How does an antibody hold a surface that combines long, positively charged side chains with an exposed tryptophan? Arginine and lysine offer both charged tips and greasy stems, and any partner must make up for the water it displaces. This is the problem posed by the InsJ-like helix-turn-helix domain-containing protein of insertion element IS150.

The target sequence: MEKPTNQQYSFEIKKEVAERHRAGETAMDLAREFGLSSEQLVRAWSWKWRKGGDEALKPKPKGRPKGSVAPKPLSEEEKLRRQIARLEAENAYLKNCGT

The starting antibody Fv: VH: QVQLQQSGAELVKPGASVKLSCKASGYTFTSGLMYWVKQRPGQGLEWIGEIRPENGETNFNEKFKSKATLTVDKSSSTAYMQLSSLTSEDSAVYYCTRYVDTWYWGQGTLVTVSA VL: DIQMTQSPASLSVSVGETVTITCRASENKDGDVAWYQQKQGKSPQLLVYANAALEDGVPSRFSGSGSGTQYSLKINSLQSEDFGSYYCQHEANDILTFGGGTKLEIK

The predicted pose of the binder on its target:
């Protein structure tokens, strides 16, 4: 059975497909079993899940994923110290490469 | 907003080691993988390896297995890469990168190995 | 580990032309290929993943194809913002290999 490419699939289906693909089942077999519109969906979900975990398979919210740690703002002194270190390293690199 | 903040540039001598950091924010640090990529100036990209912050499991490009060590500190949401026995071939920009809803890249850390 | 041979290494073309960049894997690992664009001084940006899946927000003039050992990125009706460097990246058995890159320049 062929399904439209714009069909939305639940997170639970995407996760099961991705898990089984990672465990060794082929994209073709999984697409057939779940009635997916193409094996490319299996490969795409497996790829996303391996790299980004469950969050990568959930609907994209406006904004950032939940549960993250906010960075501290860098002080002006710390920003300048980092810039100095980078410039010193770049200068030495250019000398090394220019020889 | 997802952000990867890398440590500052390093100027080091051959034979030494360096430890680079990548502090993550804006996403669940323990979900998925953190990747490290090397790029020598004016040259292409090389995958170094990856680490799963949840459990510390790593996977490496064979070229870098003895060069790089990957770790994480979950309490600070920070990934680390240590490069050992540095040579001039290790002079490059090193990126951490992470997929969430797209790829997010750190700003890069320049490592220069000079006698 | 496999090697990825990317061609051409550079290409000089005009706006509006169609471009095809290819990557050949040294052996068939039934892997997945991603394609990245990198502007000078910037980090790489994902265009295509899982051989042919277009990343959200990427213009439809980009398309990926291929399987086995032969993979391609096609850019239809090139725009001025498309100039830069392009990299394929093969993944199989959790091993990643980048191609050598293609520098796309304005003619």
């Amino acid at each position: 059975m062929e399904k439209p490419t714009n069909q939305q699939y639940s997170f639970e289906i995407k996760k099961e497909v991705a898990e089984r693909h990672r465990a060794g089942e082929t994209a073709m077999d999984l697409a057939r079993e779940f009635g997916l519109s193409s094996e490319q969906l299996v490969r795409a979900w497996s790829w996303k899940w391996r790299k980004g975990g469950d969050e990568a398979l959930k609907p994209k919210p406006k904004g950032r994923p939940k549960g993250s740690v906010a960075p501290k703002p860098l002080s002006e002194e710390e920003k300048l110290r980092r810039q100095i270190a980078r410039l010193e390293a770049e200068n030495a690199y250019l000398k090394n490469c220019g020889t | 907003q997802v952000q990867l903040q890398q440590s500052g540039a390093e100027l080091v001598k051959p034979g030494a080691s360096v430890k680079l950091s990548c502090k993550a924010s804006g996403y669940t640090f323990t979900s998925g993988l953190m990747y490290w990529v090397k790029q020598r100036p004016g040259q292409g990209l090389e995958w170094i390896g990856e680490i799963r912050p949840e459990n510390g499991e790593t996977n490496f490009n064979e070229k870098f297995k003895s060069k790089a060590t990957l770790t994480v500190d979950k309490s600070s949401s920070t990934a680390y890469m240590q490069l050992s026995s540095l040579t001039s071939e290790d002079s490059a920009v090193y990126y951490c990168t992470r997929y969430v809803d797209t790829w997010y890249w750190g700003q890069g850390t320049l490592v220069t190995v000079s006698a | 580990d496999i090697q990825m041979t990317q061609s051409p290494a550079s290409l000089s073309v005009s706006v509006g032309e169609t471009v095809t960049i290819t990557c050949r894997a040294s052996e068939n690992k039934d892997g997945d290929v991603a394609w990245y664009q990198q502007k000078q001084g910037k980090s790489p940006q994902l265009l295509v993943y899982a051989n042919a899946a277009l990343e959200d927000g990427v213009p439809s003039r980009f398309s990926g194809s291929g399987s086995g050992t032969q993979y391609s990125l096609k850019i239809n009706s090139l725009q001025s913002e498309d100039f830069g460097s392009y990299y394929c990246q093969h993944e199989a058995n959790d091993i990643l290999t980048f191609g050598g890159g293609t520098k796309l320049e304005i003619k």

Numbering runs sequentially along each chain. All structures and binding effects here are computed predictions, not experimental findings. Each variant is built on, and compared with, the incumbent, the best design so far.

## Heavy Y35E

Is heavy Y35E expected to keep, gain or lose binding? It is likely to gain, and it becomes the incumbent. In CDR-H1, the tyrosine hydrogen-bonds to target Arg50 and Lys51 and leans against the lysine. Glutamate trades these contacts for a salt bridge to Lys51. That pairing may contribute, though other contacts change too, so charge need not be the explanation.

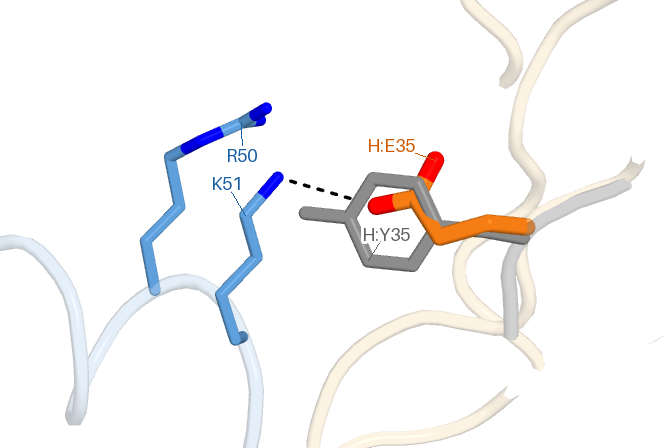
Heavy Y35E beside target Arg50 and Lys51, with the old side chain gray, the new one orange and target residues blue. Here and below, any dashes link polar atoms that lie close in one sampled model; some don't hold up in repeat predictions, and the text doesn't count them.

## Heavy L33N

Can we order heavy L33N without worrying about losing binding? No, predicted binding drops, and leucine stays. The backbone hydrogen bond from this CDR-H1 position to target Lys51 survives, but asparagine loses leucine's packing against target Arg50. The arginine's stem seems to prefer a nonpolar neighbor.

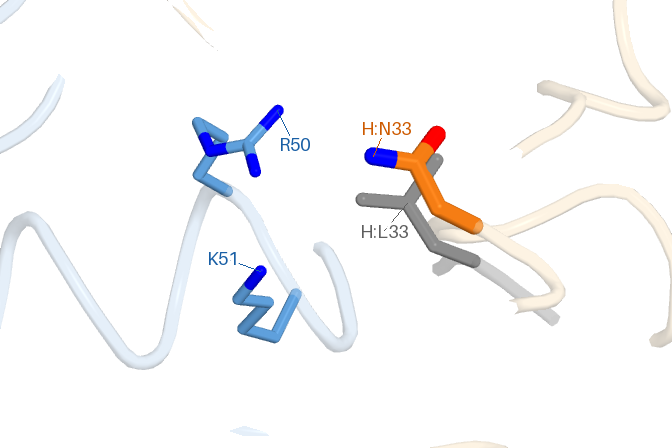
Heavy L33N with target Arg50 and Lys51.

## Light L96D

Does light L96D help, hurt or make no difference? The prediction is neutral, so it is set aside. The CDR-L3 leucine only grazes target Arg50 and Lys51, whereas aspartate forms salt bridges with both. Meanwhile light Glu91 loses its bridge to Lys51 and gains one to target Arg22. The new acid may largely take over existing work.

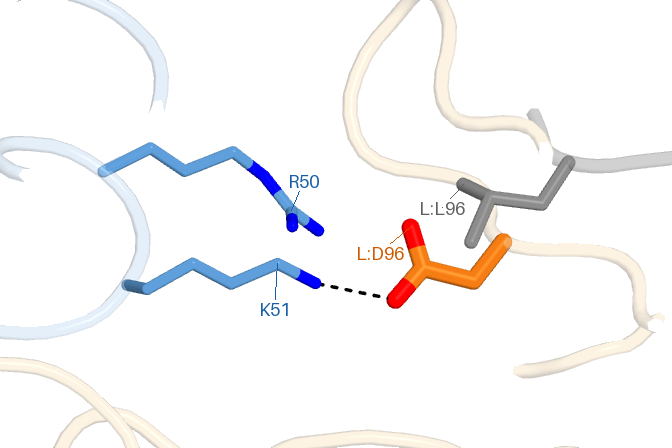
Light L96D with target Arg50 and Lys51.

## Heavy T102V

Should we expect heavy T102V to keep, gain or lose binding? A gain is predicted, and valine joins Glu35 in the incumbent. Neither threonine nor valine makes a lasting target contact from this CDR-H3 position, so the contacts do not explain the result. Exchanging a hydroxyl for a methyl might influence how the loop sits, but that is conjecture.

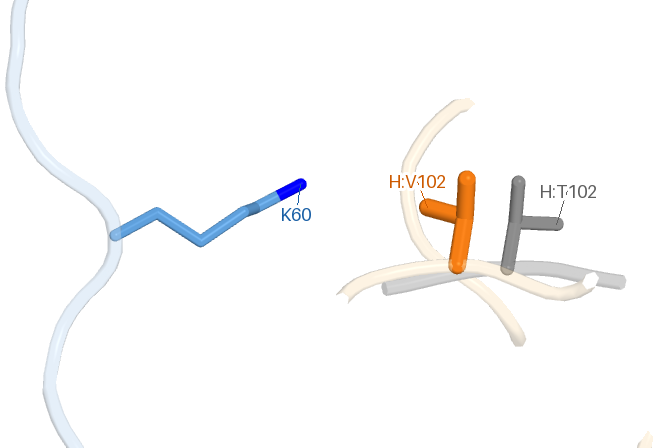
Heavy T102V with target Lys60.

## Heavy W103Q

Could we make heavy W103Q without sacrificing binding? Yes, predicted binding improves, and this variant becomes the incumbent. The CDR-H3 tryptophan rests against target Trp47 and Lys51, while glutamine merely brushes Trp47. The pose shifts: light Ala50 reaches Trp47, and heavy Arg52 exchanges an uncomfortable closeness to the charge of target Arg50 for a hydrogen bond to its backbone. Removing bulk perhaps permits a better overall fit.

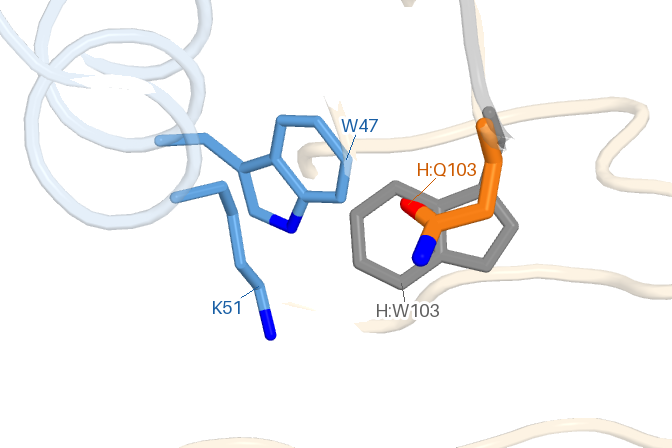
Heavy W103Q with target Trp47 and Lys51.

## Heavy S31Q

How would you rate heavy S31Q: helpful, harmful or neutral? Neutral in the model, so serine remains. This CDR-H1 residue hydrogen-bonds to the backbone of target Gly52 and Gly53. In a shifted pose, the longer glutamine reaches the backbone of target Asp54 and Glu55 and lies against Glu55, apparently an even trade.

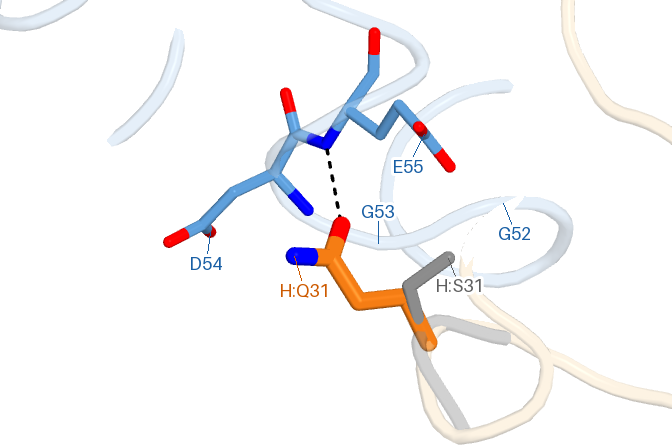
Heavy S31Q with target Gly52, Gly53, Asp54 and Glu55.

## Light L96Y

Is light L96Y likely to keep, gain or lose binding? It is predicted to keep it, and is not adopted. Tyrosine settles against target Lys51, which leucine scarcely reaches, but the pose moves and light Glu91 gives up its bridges to target Arg50 and Lys51 for one to Arg22. As with aspartate, new contact seems offset by losses next door.

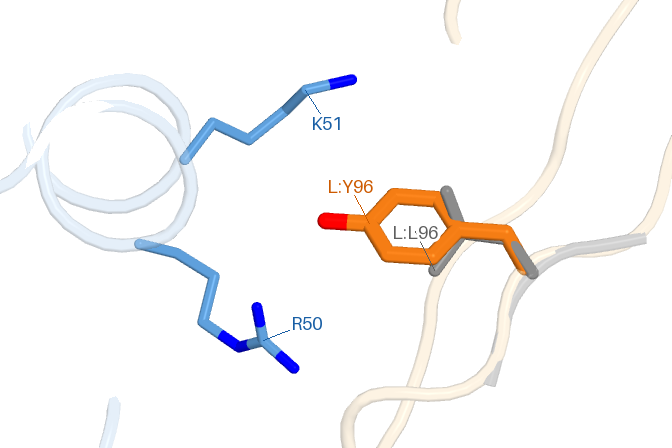
Light L96Y with target Arg50 and Lys51, the old binder laid onto the new pose.

## Light A52S

Can we order light A52S and expect to retain binding? Yes, predicted binding holds steady, and the incumbent stands. The CDR-L2 alanine touches target Gln40, and serine hydrogen-bonds to it in a shifted pose. A hydroxyl that could equally bond to water may gain little here.

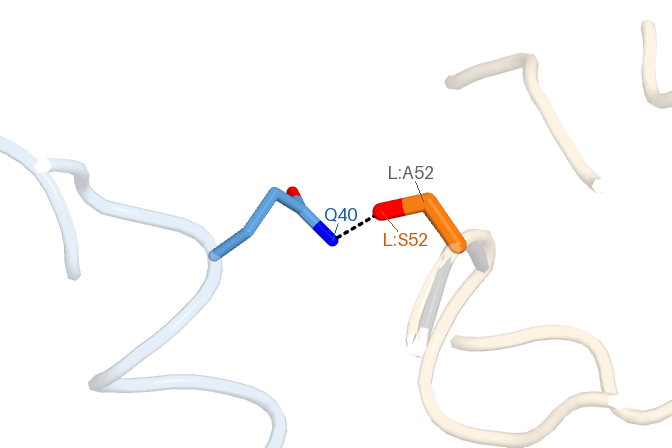
Light A52S with target Gln40, the old binder laid onto the new pose.

## Heavy D101S

Is heavy D101S a help, a hindrance or neutral? It is computed to be neutral and is left behind. The CDR-H3 aspartate has only glancing contact with target Lys60. Serine lies against that lysine as the pose shifts, while heavy Ser31 loses its bond to target Gly52. The acid has no steady salt bridge to give up, which may explain the tolerance.

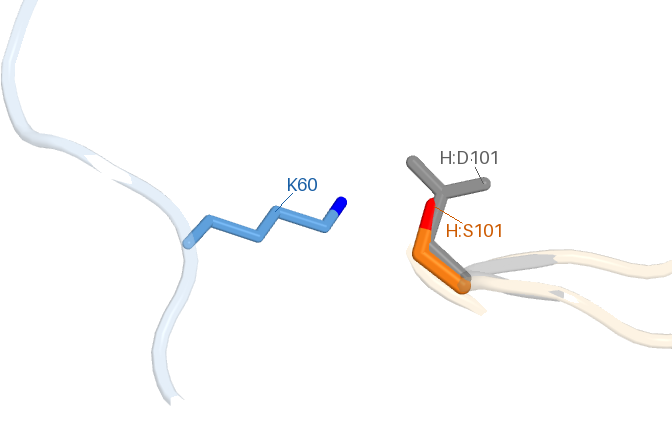
Heavy D101S with target Lys60, the old binder laid onto the new pose.

## Light Y49A

What do we expect of light Y49A: binding kept, gained or lost? Likely kept, though the incumbent retains tyrosine. This framework ring spans target Ala44, Trp47 and Lys48, whereas alanine meets only Trp47. With the pose adjusting, light Asp32 and Glu91 lean against target Arg43 and Arg50, respectively, perhaps compensating. Broad contact does not make a residue indispensable.

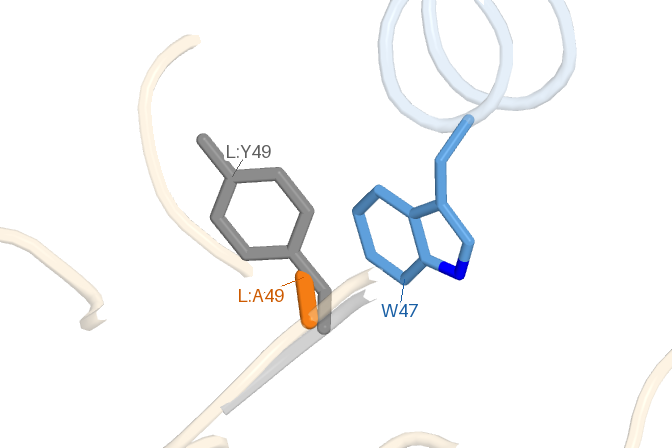
Light Y49A with target Trp47, the old binder laid onto the new pose.

## Heavy R52D

Is heavy R52D safe to order as far as binding goes? Yes, modelled binding holds level, and it is not carried forward. The CDR-H2 arginine hydrogen-bonds to the backbone of target Arg50. Aspartate finds no lasting partner in the shifted pose. Reversing a charge near a basic surface seems to buy little when the acid is too short to reach it.

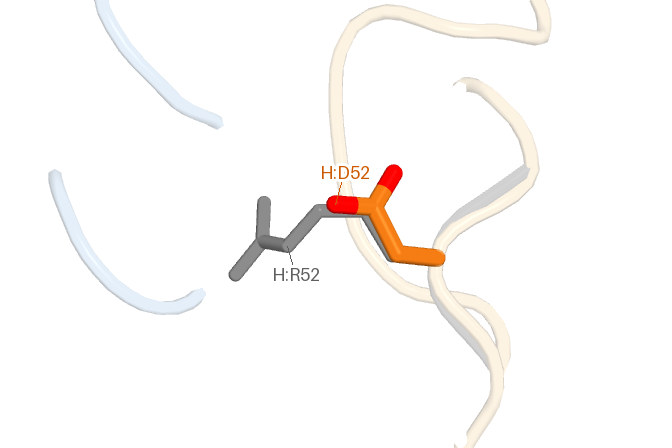
Heavy R52D, the old binder laid onto the new pose, with no target residue near enough to draw.

## Heavy E50Q

Does heavy E50Q help, hurt or leave things level? Level, by prediction, so glutamate stays. Its salt bridge from CDR-H2 to target Arg50 disappears, the pose shifts, and glutamine makes no persistent contact. Light Glu91 and Asp94 still pair with that arginine, which may make another acid redundant.

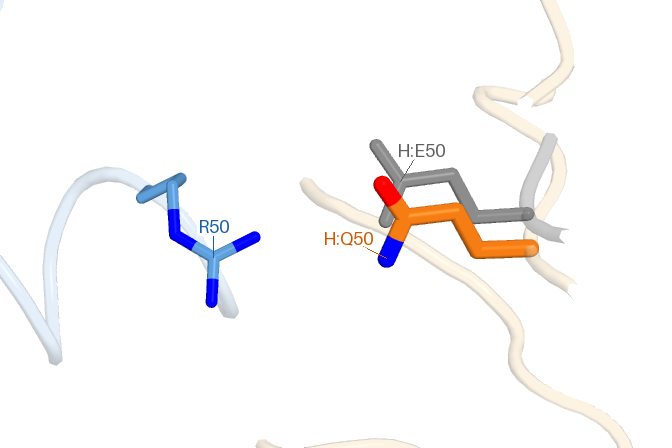
Heavy E50Q with target Arg50.

## Heavy T28R

Will heavy T28R keep, gain or lose predicted binding? It is likely to keep it, leaving the incumbent in place. By now this CDR-H1 threonine only skims target Glu55. Arginine could in principle pair with that acid, but the pose shifts and no steady contact forms. A flexible side chain at the rim may simply remain in water.

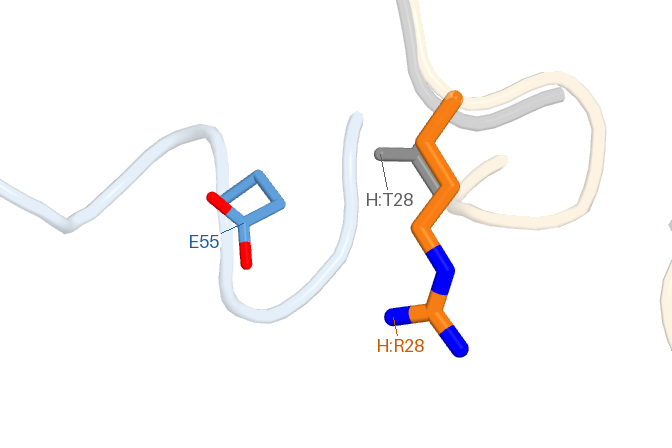
Heavy T28R with target Glu55.

## Heavy G32D

Can we make heavy G32D without a cost in binding? Yes, predicted binding is about unchanged, and glycine is retained. This CDR-H1 position sits just within reach of target Lys51, Gly52 and Gly53. Aspartate presses against Gly52 without forming a salt bridge, and in the shifted pose light Glu91 turns from target Arg50 and Lys51 to Arg22. Contacts seem redistributed more than enriched.

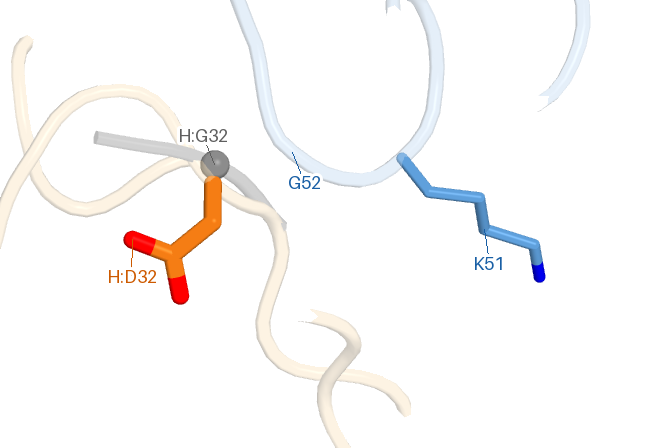
Heavy G32D with target Lys51 and Gly52, the old binder laid onto the new pose.

## Light Y49D

How does light Y49D rate: helpful, harmful or neutral? It is predicted to hurt and is dropped. Like alanine, aspartate keeps only target Trp47 among the tyrosine's partners. Here, however, the shift also separates light Leu46 from Trp47 and breaks the bridges from light Asp30 and Asp32 to target Arg43. Since alanine is tolerated, the likely trouble is a charge beside the indole, more than the missing ring.

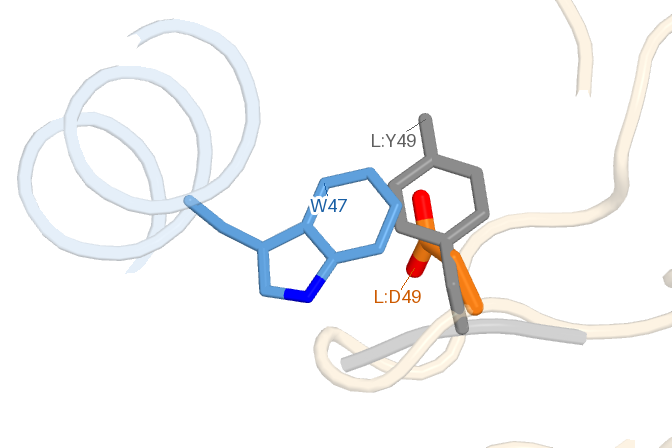
Light Y49D with target Trp47, the old binder laid onto the new pose.

## Heavy V100L

Is heavy V100L expected to keep, gain or lose binding? Likely to keep it, so valine stays. In CDR-H3, valine just brushes target Ala56. Leucine, in a shifted pose, also brushes target Gly52 and Glu55, but seems to find no pocket for its extra carbon.

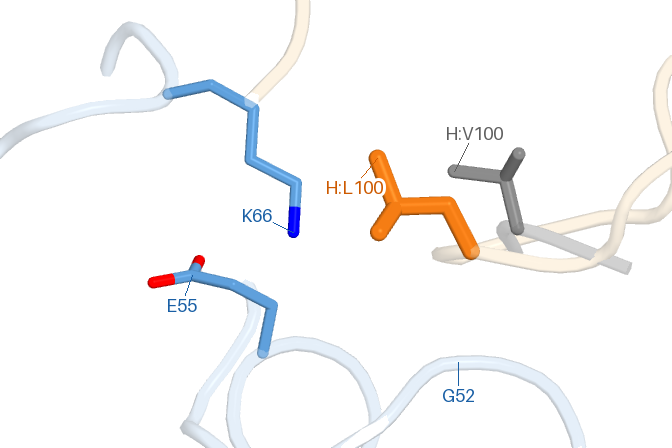
Heavy V100L with target Gly52, Glu55 and Lys66.

## Heavy E35F

Can we order heavy E35F without fear of weaker binding? Yes, binding is predicted to hold, and the incumbent is unchanged. The salt bridge to target Lys51 gives way to a ring lying against that lysine. The pose shifts, and heavy framework residues meet the target's distant C-terminal helix, which complicates the reading. Still, the earlier gain from Y35E cannot simply mean that this position requires an acid.

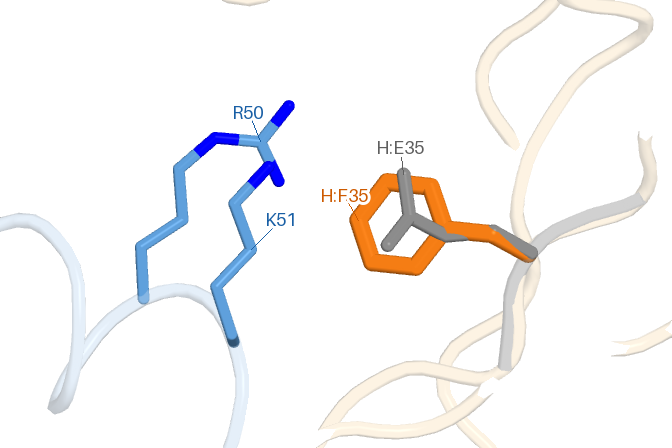
Heavy E35F with target Arg50 and Lys51, the old binder laid onto the new pose.

## Heavy Y99E

Would you call heavy Y99E helpful, harmful or neutral? The prediction is neutral, and tyrosine stays. Its CDR-H3 ring contacts target Trp47, Lys48, Lys51 and Ala56. In a shifted pose, glutamate keeps all but Ala56, touches target Gly52 and forms a salt bridge with Lys48, as does light Glu55. Charge pairing plausibly makes up for the lost aromatic surface.

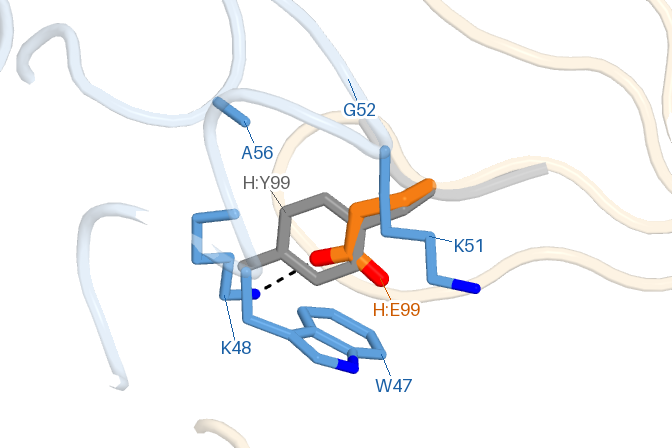
Heavy Y99E with target Trp47, Lys48, Lys51, Gly52 and Ala56, the old binder laid onto the new pose.

## What the target wants

The best design carries heavy Y35E+T102V+W103Q. It is predicted to bind far better than the start, with a confidently modelled interface.

Its sequences: VH: QVQLQQSGAELVKPGASVKLSCKASGYTFTSGLMEWVKQRPGQGLEWIGEIRPENGETNFNEKFKSKATLTVDKSSSTAYMQLSSLTSEDSAVYYCTRYVDVQYWGQGTLVTVSA VL: DIQMTQSPASLSVSVGETVTITCRASENKDGDVAWYQQKQGKSPQLLVYANAALEDGVPSRFSGSGSGTQYSLKINSLQSEDFGSYYCQHEANDILTFGGGTKLEIK

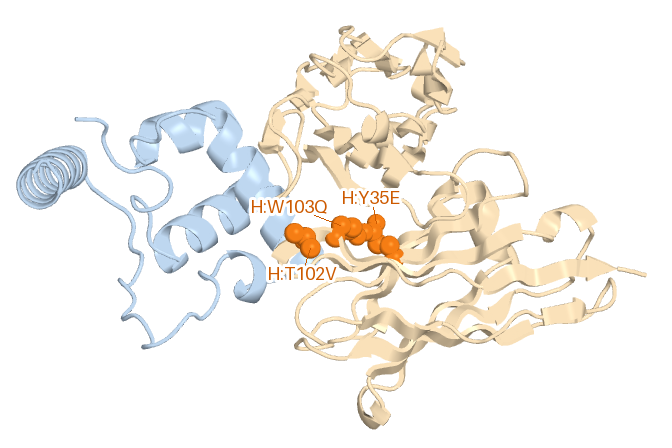
The final complex, with the target pale blue, the binder pale orange and side chains that differ from the start as orange spheres.

The predictions favor a network of acids around the target's basic helix. Light Asp30 and Asp32 meet target Arg43, light Asp94 meets Arg22 and Arg50, light Glu91 meets Arg50 and Lys51, and heavy Glu35 and Glu50 meet Lys51 and Arg50, respectively. Further acids bring no predicted gain, while heavy 35 also accepts phenylalanine and heavy 50 glutamine.

They also favor nonpolar contact, notably heavy Leu33 against target Arg50. Light Leu46, Tyr49 and Ala50 and heavy Tyr99 surround target Trp47, although either tyrosine has a tolerated substitute. A polar residue at heavy 31 holds the target backbone around Gly52. In CDR-H3, valine is preferred to threonine at heavy 102, and glutamine to tryptophan at heavy 103.

On these predictions, avoid asparagine at heavy 33 and aspartate at light 49, and do not assume that a new contact adds binding when it displaces a neighbor's.